# Shaping a minibinder interface on a MoaD/ThiS family protein

The target is a MoaD/ThiS family protein from Bacillota, one of a group of small sulfur carriers with a ubiquitin-like fold.

Target sequence: MKVKFFALLREITGLKETDAFQGATVRELLESLCAKYGRRLEEWVFAPREAQGPRSLSGNVIILVNGRAIEHLAGLETPLKKTDEVAIFPKLAGG

The starting binder is a helical protein of 83 residues: MARSRRDREAIELAYLAKQQFNGLLRMAENGEDVEDYGEYLDDIFDLFMSFIEKKGHEEAMRFVRRVYRDVRRRMRRILRRRR

Co-folded model of the target and the binder:
Amino acid sequence: MKVKFFALLREITGLKETDAFQGATVRELLESLCAKYGRRLEEWVFAPREAQGPRSLSGNVIILVNGRAIEHLAGLETPLKKTDEVAIFPKLAGG
Amino acid sequence: MARSRRDREAIELAYLAKQQFNGLLRMAENGEDVEDYGEYLDDIFDLFMSFIEKKGHEEAMRFVRRVYRDVRRRMRRILRRRR
């Protein structure tokens, strides 16, 4: 699948886009990316660990799958296909 | 039409695009040091327009383009004053 990065996320990854990462869900994709790019990426995409269980998405990012915000899908458990396009960028409060 | 879901999705994208454009403008107004405001603005504009175009919603596209042009103009004015 194609993953596009914007703004600070381009600085963290050194890439505008990549197809070198895999995941059956958004969560798995993000975990794969974090394994490569470390804590800097992790802190942007995942909320701080507060309890047992899976980590929550941070409030600092927007993730679109084929032009749909994952909040309108299954969140981090949104299934991904090899043909999907995933865009990740910082949430900028407008207003 | 029976595909009002596509219309809702386009409107949601247009609203999100507006929020992002205004957020970037606010960063510029506040003097936050972002090396390439113009490039970032253009990149997210292209992203949102690409997705909205796939939904086939011309009114949403015109709206986003209008907001983009206004924000770009205002941002360039701010950055020019800081040189």

The site centres on a hydrophobic stretch of the target's sheet, formed by F6, I62, L64, A87 and F89. Around it lie the target's basic residues R10, K16 and R68, and its C-terminal tail, including L92. The binder meets this surface with its first two helices.

All structures and binding effects described here come from computation, and none has been measured. Each trial makes one or two swaps in the parent, meaning the best design so far, and is judged against it.

## The target's R10 edge and C-terminal tail

Trial 1 makes the swap Y40D in helix 2, and the modelled interaction gets stronger. The tyrosine lies against target A7 and L92, whereas the aspartate forms a salt bridge with target R10. Nearby, binder D43 leaves target F6, settles against R10 and gains a salt bridge with K16. Pairing charges along this basic edge appears to be worth more than the ring's hydrophobic contacts. Y40D is carried forward.

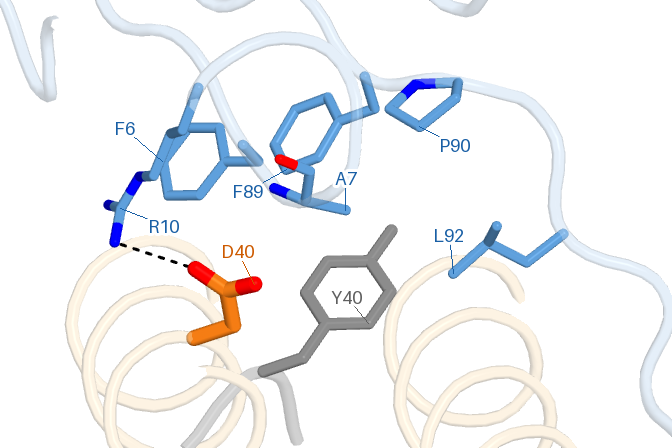
Y40D, with the old side chain in gray, the new one in orange, and target F6, A7, R10, F89, P90 and L92 in blue. Throughout, dashed lines are the polar contacts of just the one model drawn; the text follows the consensus of the predictions, so the two can differ.

With Q19V/Y37F, trial 2 weakens the modelled interaction. Binder Q19, in helix 1, only grazes target L92 and G94, and valine holds no lasting contact. At position 37 in helix 2, neither ring steadily engages the target. Both swaps remove polar groups, but the contacts do not explain the loss, and the parent stays.

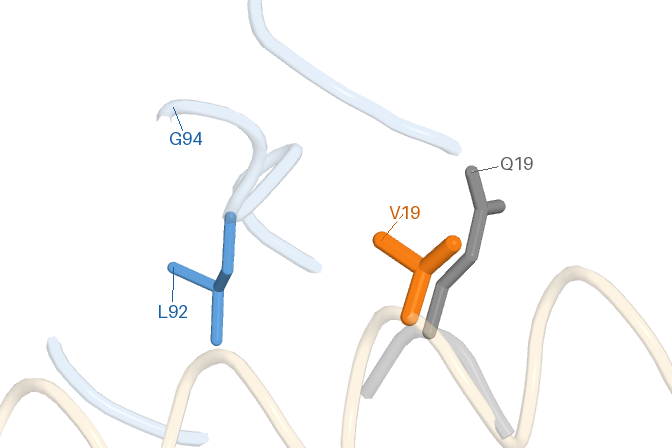
Q19V beside target L92 and G94.

Trial 3 places L24K in helix 1, giving a weaker predicted interaction. Both side chains rest against target L92, so the contact survives with different chemistry. A flexible, charged lysine is probably a poorer partner for that hydrophobic residue, and the binder keeps L24.

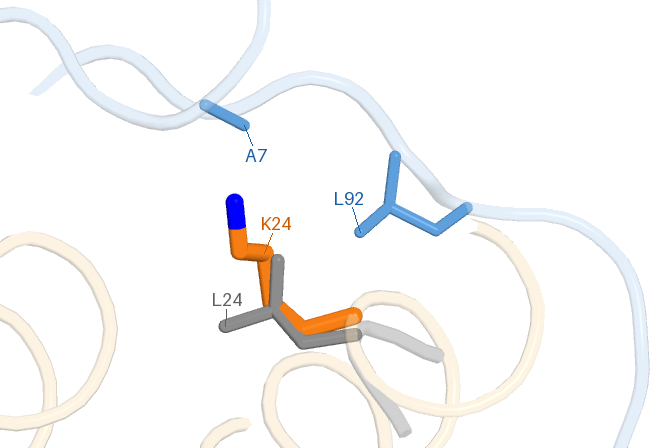
L24K with target A7 and L92.

In trial 4, Q20H/D36F strengthens the modelled interaction. Binder H20, in helix 1, keeps the glutamine's contacts with target F89 and L92, though not its hydrogen bond to the P90 backbone. In helix 2, F36 lies against target R10, where D36 has no steady partner. Binder D40 and I44 also gain contact with target F6 and F89, respectively. Rings can sit well against both phenylalanine and arginine, so either swap could be responsible. Both join the parent.

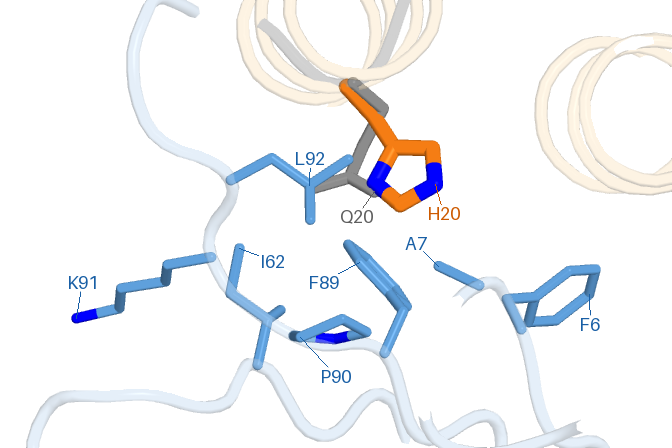
Q20H among target F6, A7, I62, F89, P90, K91 and L92.

## The sheet face and its margins

Trial 5 introduces L47H in helix 2, and the computed interaction becomes far weaker. The leucine touches target F6, while histidine also reaches A87 and F89. That wider reach puts a polar ring on a hydrophobic surface, where shedding water is probably costly. Binder M27, F36 and D40 also lose their respective contacts with target L8, R10 and F6. The swap is dropped.

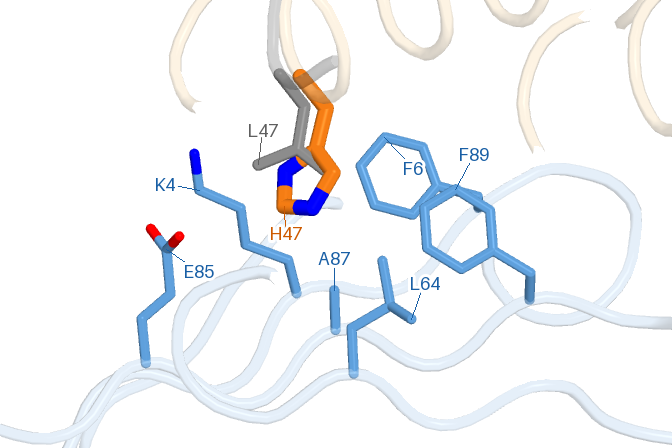
L47H with target K4, F6, L64, E85, A87 and F89.

R26T/F36A, in trial 6, leaves the modelled interaction weaker. Binder position 26, in helix 1, shifts its contact from target A93 to G94. A36 gives up the ring's contact with target R10 and merely brushes E11. Losing that cover over the arginine is a plausible cause, although the two swaps are not separated. Neither is kept.

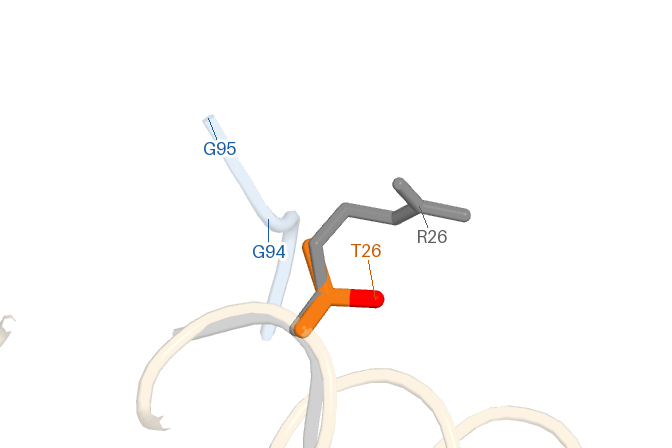
R26T near target G94 and G95, with the old binder superimposed on the new pose.

Trial 7 tests L47W, which greatly weakens the predicted interaction. Beyond the leucine's partner F6, tryptophan spreads over target K4, L64, G67, A87 and F89 and hydrogen-bonds to E85. Yet binder F36 and D40 again lose their contacts with target R10 and F6, and binder F51 leaves target L64. Both rings tried at position 47 may disturb the seating of helix 2, gaining local contact at the expense of the rest. L47 stays.

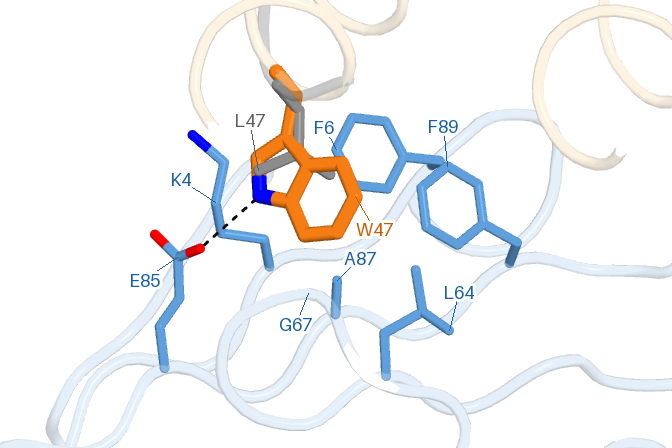
L47W with target K4, F6, L64, G67, E85, A87 and F89.

After Q19D in trial 8, the modelled interaction is essentially unchanged. In this parent the glutamine touches the target's terminal G95, while aspartate finds no steady partner. That contact with the tip of the tail seems to contribute little, and the parent is retained.

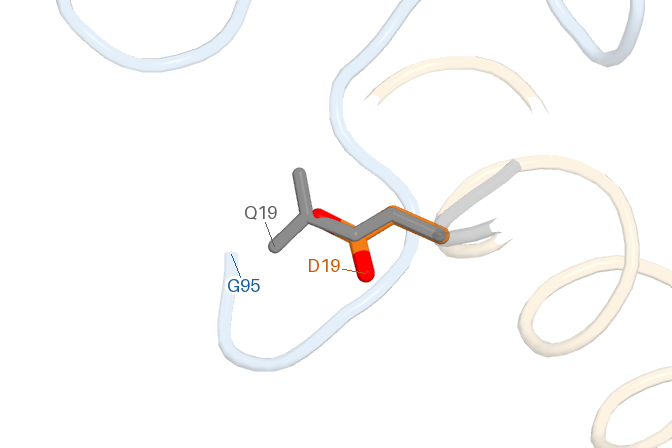
Q19D near target G95.

Trial 9 combines E39D/I44A in helix 2, and the modelled interaction gets far stronger. Binder D39 preserves the salt bridge with target K16 but no longer lies along that side chain. Binder A44 still touches target F6, without the isoleucine's contact with F89, while binder H20 and M27 lose contact with target L92. The contacts alone do not explain so large a gain. Shorter side chains may let the helix sit more comfortably, but neither swap can be credited alone. Both are carried forward.

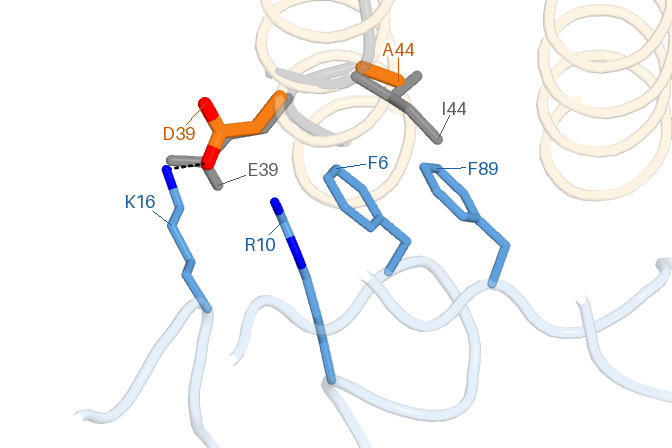
E39D/I44A with target F6, R10, K16 and F89.

## The start of helix 1 and the target's basic flanks

Trial 10, E12K/F36G, yields a weaker computed interaction. Binder E12, in helix 1, rests against target H72 and hydrogen-bonds to it, whereas lysine scarcely reaches it. G36 loses the ring's contact with target R10, and binder D43 also stops lying against that arginine. The result echoes trial 6, though the charge reversal or glycine's tendency to loosen helices could also contribute. The parent stands.

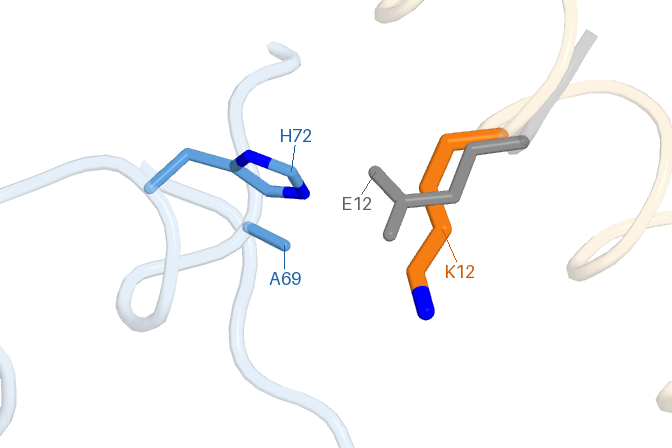
E12K beside target A69 and H72.

The helix 1 swaps E9Q/L16I make no appreciable difference to the modelled interaction in trial 11. Binder Q9 replaces a salt bridge to target R68 with a simple contact, and I16 meets target I62 as leucine does. The salt bridge appears dispensable, and either aliphatic side chain seems to serve at position 16. The pair is not adopted.

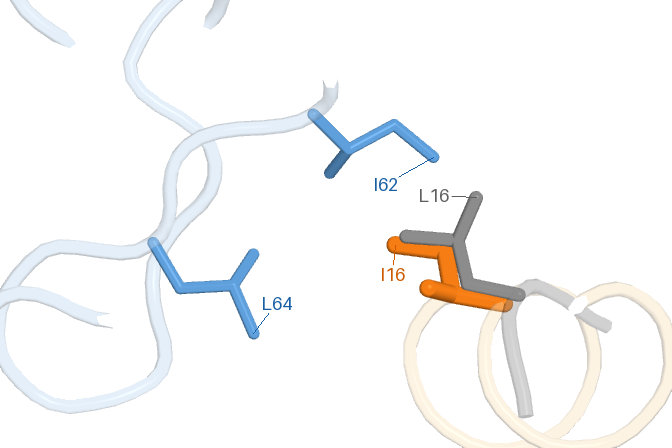
L16I with target I62 and L64.

In trial 12, R5H/D40A makes the predicted interaction far weaker. H5, in helix 1, removes a positive charge close to target R68, which should if anything help. Binder D40 lies against target F6 and R10 and hydrogen-bonds to the A7 backbone, while alanine only skims A7 and R10. Taken with trial 1, this points to the lost aspartate as the likelier cause. Both swaps are discarded.

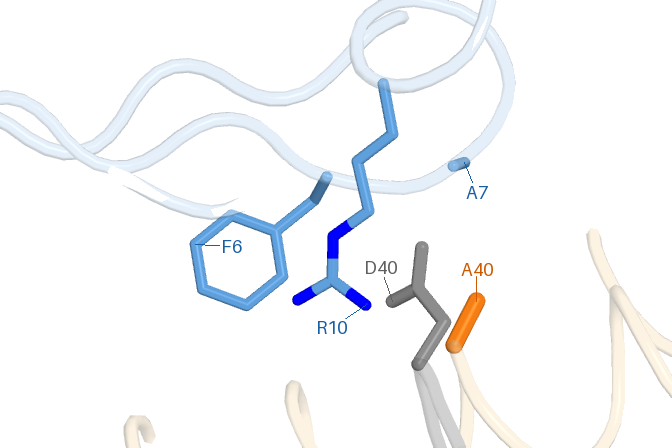
D40A with target F6, A7 and R10.

Trial 13 pairs E9Q/F63Y, and the modelled interaction holds level. Binder Q9 again touches target R68 without a salt bridge, and position 63, in helix 3, has no steady target contact with either ring. This supports the view that position 9 needs no charge. The parent is unchanged.

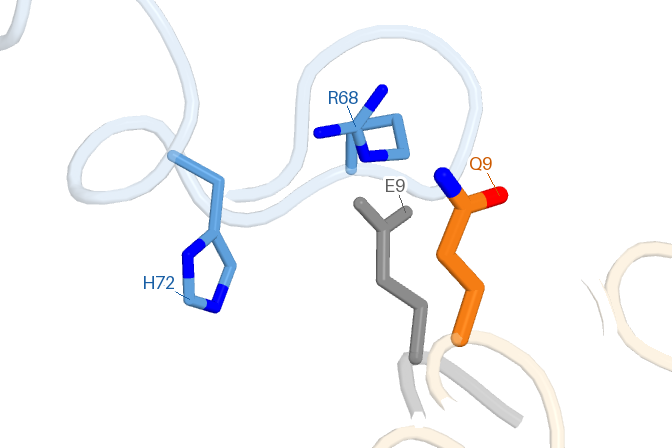
E9Q near target R68 and H72.

## The target's turn at N66 and G67

With E12S/F51M in trial 14, the computed interaction stays about the same. Binder S12 loses the hydrogen bond to target H72 and hardly meets that residue. In helix 2, M51 keeps the phenylalanine's contacts with target L64 and G67 but not N66. Neither swap is kept, but the result suggests that losing the H72 bond does not by itself explain trial 10.

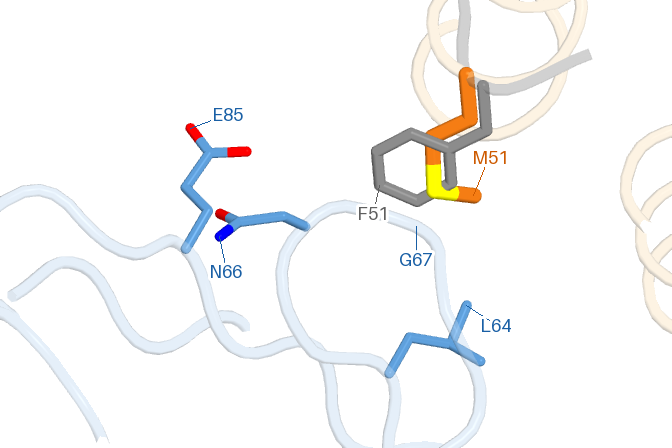
F51M with target L64, N66, G67 and E85.

Trial 15 makes F51L/E58R, with little effect on the modelled interaction. Binder L51 retains contact with target G67 and lets go of L64 and N66. Position 58, in helix 3, makes no lasting target contact with either charge. Full coverage of this turn therefore seems unnecessary, and the parent remains.

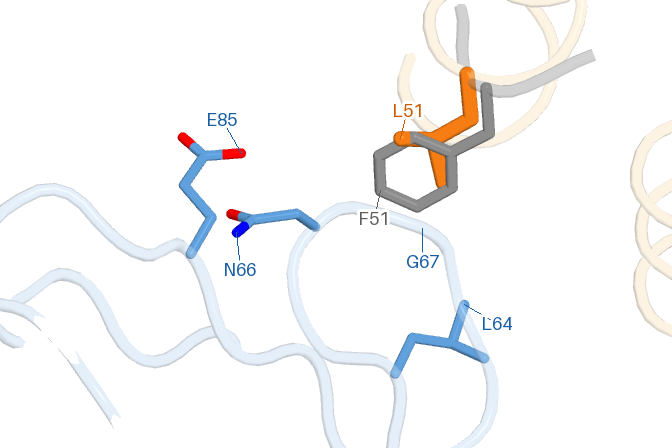
F51L beside target L64, N66, G67 and E85.

R26D/F51Y leaves the predicted interaction much as it was in trial 16. Binder R26 only brushes target G94 and G95, and aspartate brushes G94. Y51 preserves the phenylalanine's contacts and adds a hydrogen bond to target E85. That bond brings no evident net benefit, perhaps because it replaces bonds to water. Neither swap goes forward.

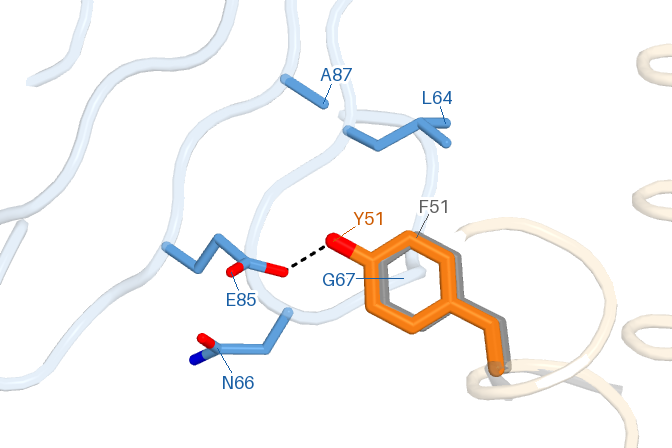
F51Y with target L64, N66, G67, E85 and A87.

Trial 17 introduces H20G/F51T, and the modelled interaction gets much weaker. Binder G20 loses the histidine's contact with target F89 and only grazes P90 and K91, while T51 touches just G67 of the turn. Elsewhere, binder L24 parts from target L92, D40 leaves target F6, and D39 loses its salt bridge with target K16. Since leucine at position 51 gives up the same contacts without evident cost, H20G is the likelier cause, although a penalty from threonine cannot be excluded. The parent is kept.

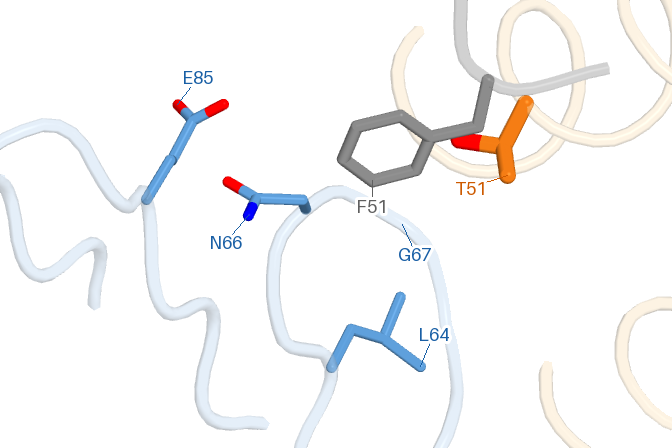
F51T with target L64, N66, G67 and E85.

## The interface as a whole

The best design is the one from trial 9, carrying Q20H/D36F/E39D/Y40D/I44A. Its interface is predicted with confidence, and its modelled interaction is far stronger than that of the starting binder.

Final sequence: MARSRRDREAIELAYLAKQHFNGLLRMAENGEDVEFYGDDLDDAFDLFMSFIEKKGHEEAMRFVRRVYRDVRRRMRRILRRRR

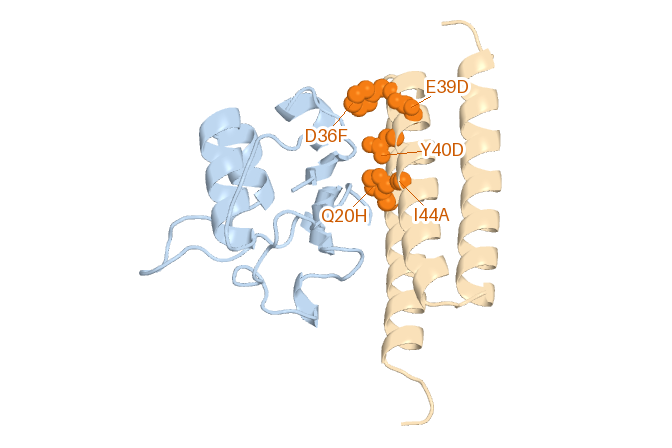
The final complex, with the target in pale blue, the binder in pale orange, and side chains that differ from the start as orange spheres.

The predictions favor a binder whose helix 2 presents short acidic side chains to the target's basic edge. Binder D39 and D43 pair with target K16, D43 also pairs with R10, and D40 meets both R10 and the A7 backbone. The aspartate at position 40 has the most direct support. A phenylalanine at binder position 36, lying against target R10, also appears favorable, although that evidence comes entirely from paired swaps.

Over the sheet, the predictions favor modest nonpolar side chains, with binder L47 and A44 facing target F6, the alanine having been tested only together with D39. Binder F48 and H20 cover target F89, while L16 and L24 provide aliphatic partners for target I62 and L92. There appears to be more freedom at the margins, where binder Q9, S12, and M51, L51 or Y51 all occur in designs with little predicted change.

The changes to avoid in the binder are histidine or tryptophan at position 47, lysine at 24 and the Q19V/Y37F pair, and probably also cutting position 20, 36 or 40 back to a minimal side chain. In these models, a side chain that suits its patch and preserves its neighbours' contacts does more for binding than one that simply touches more of the target.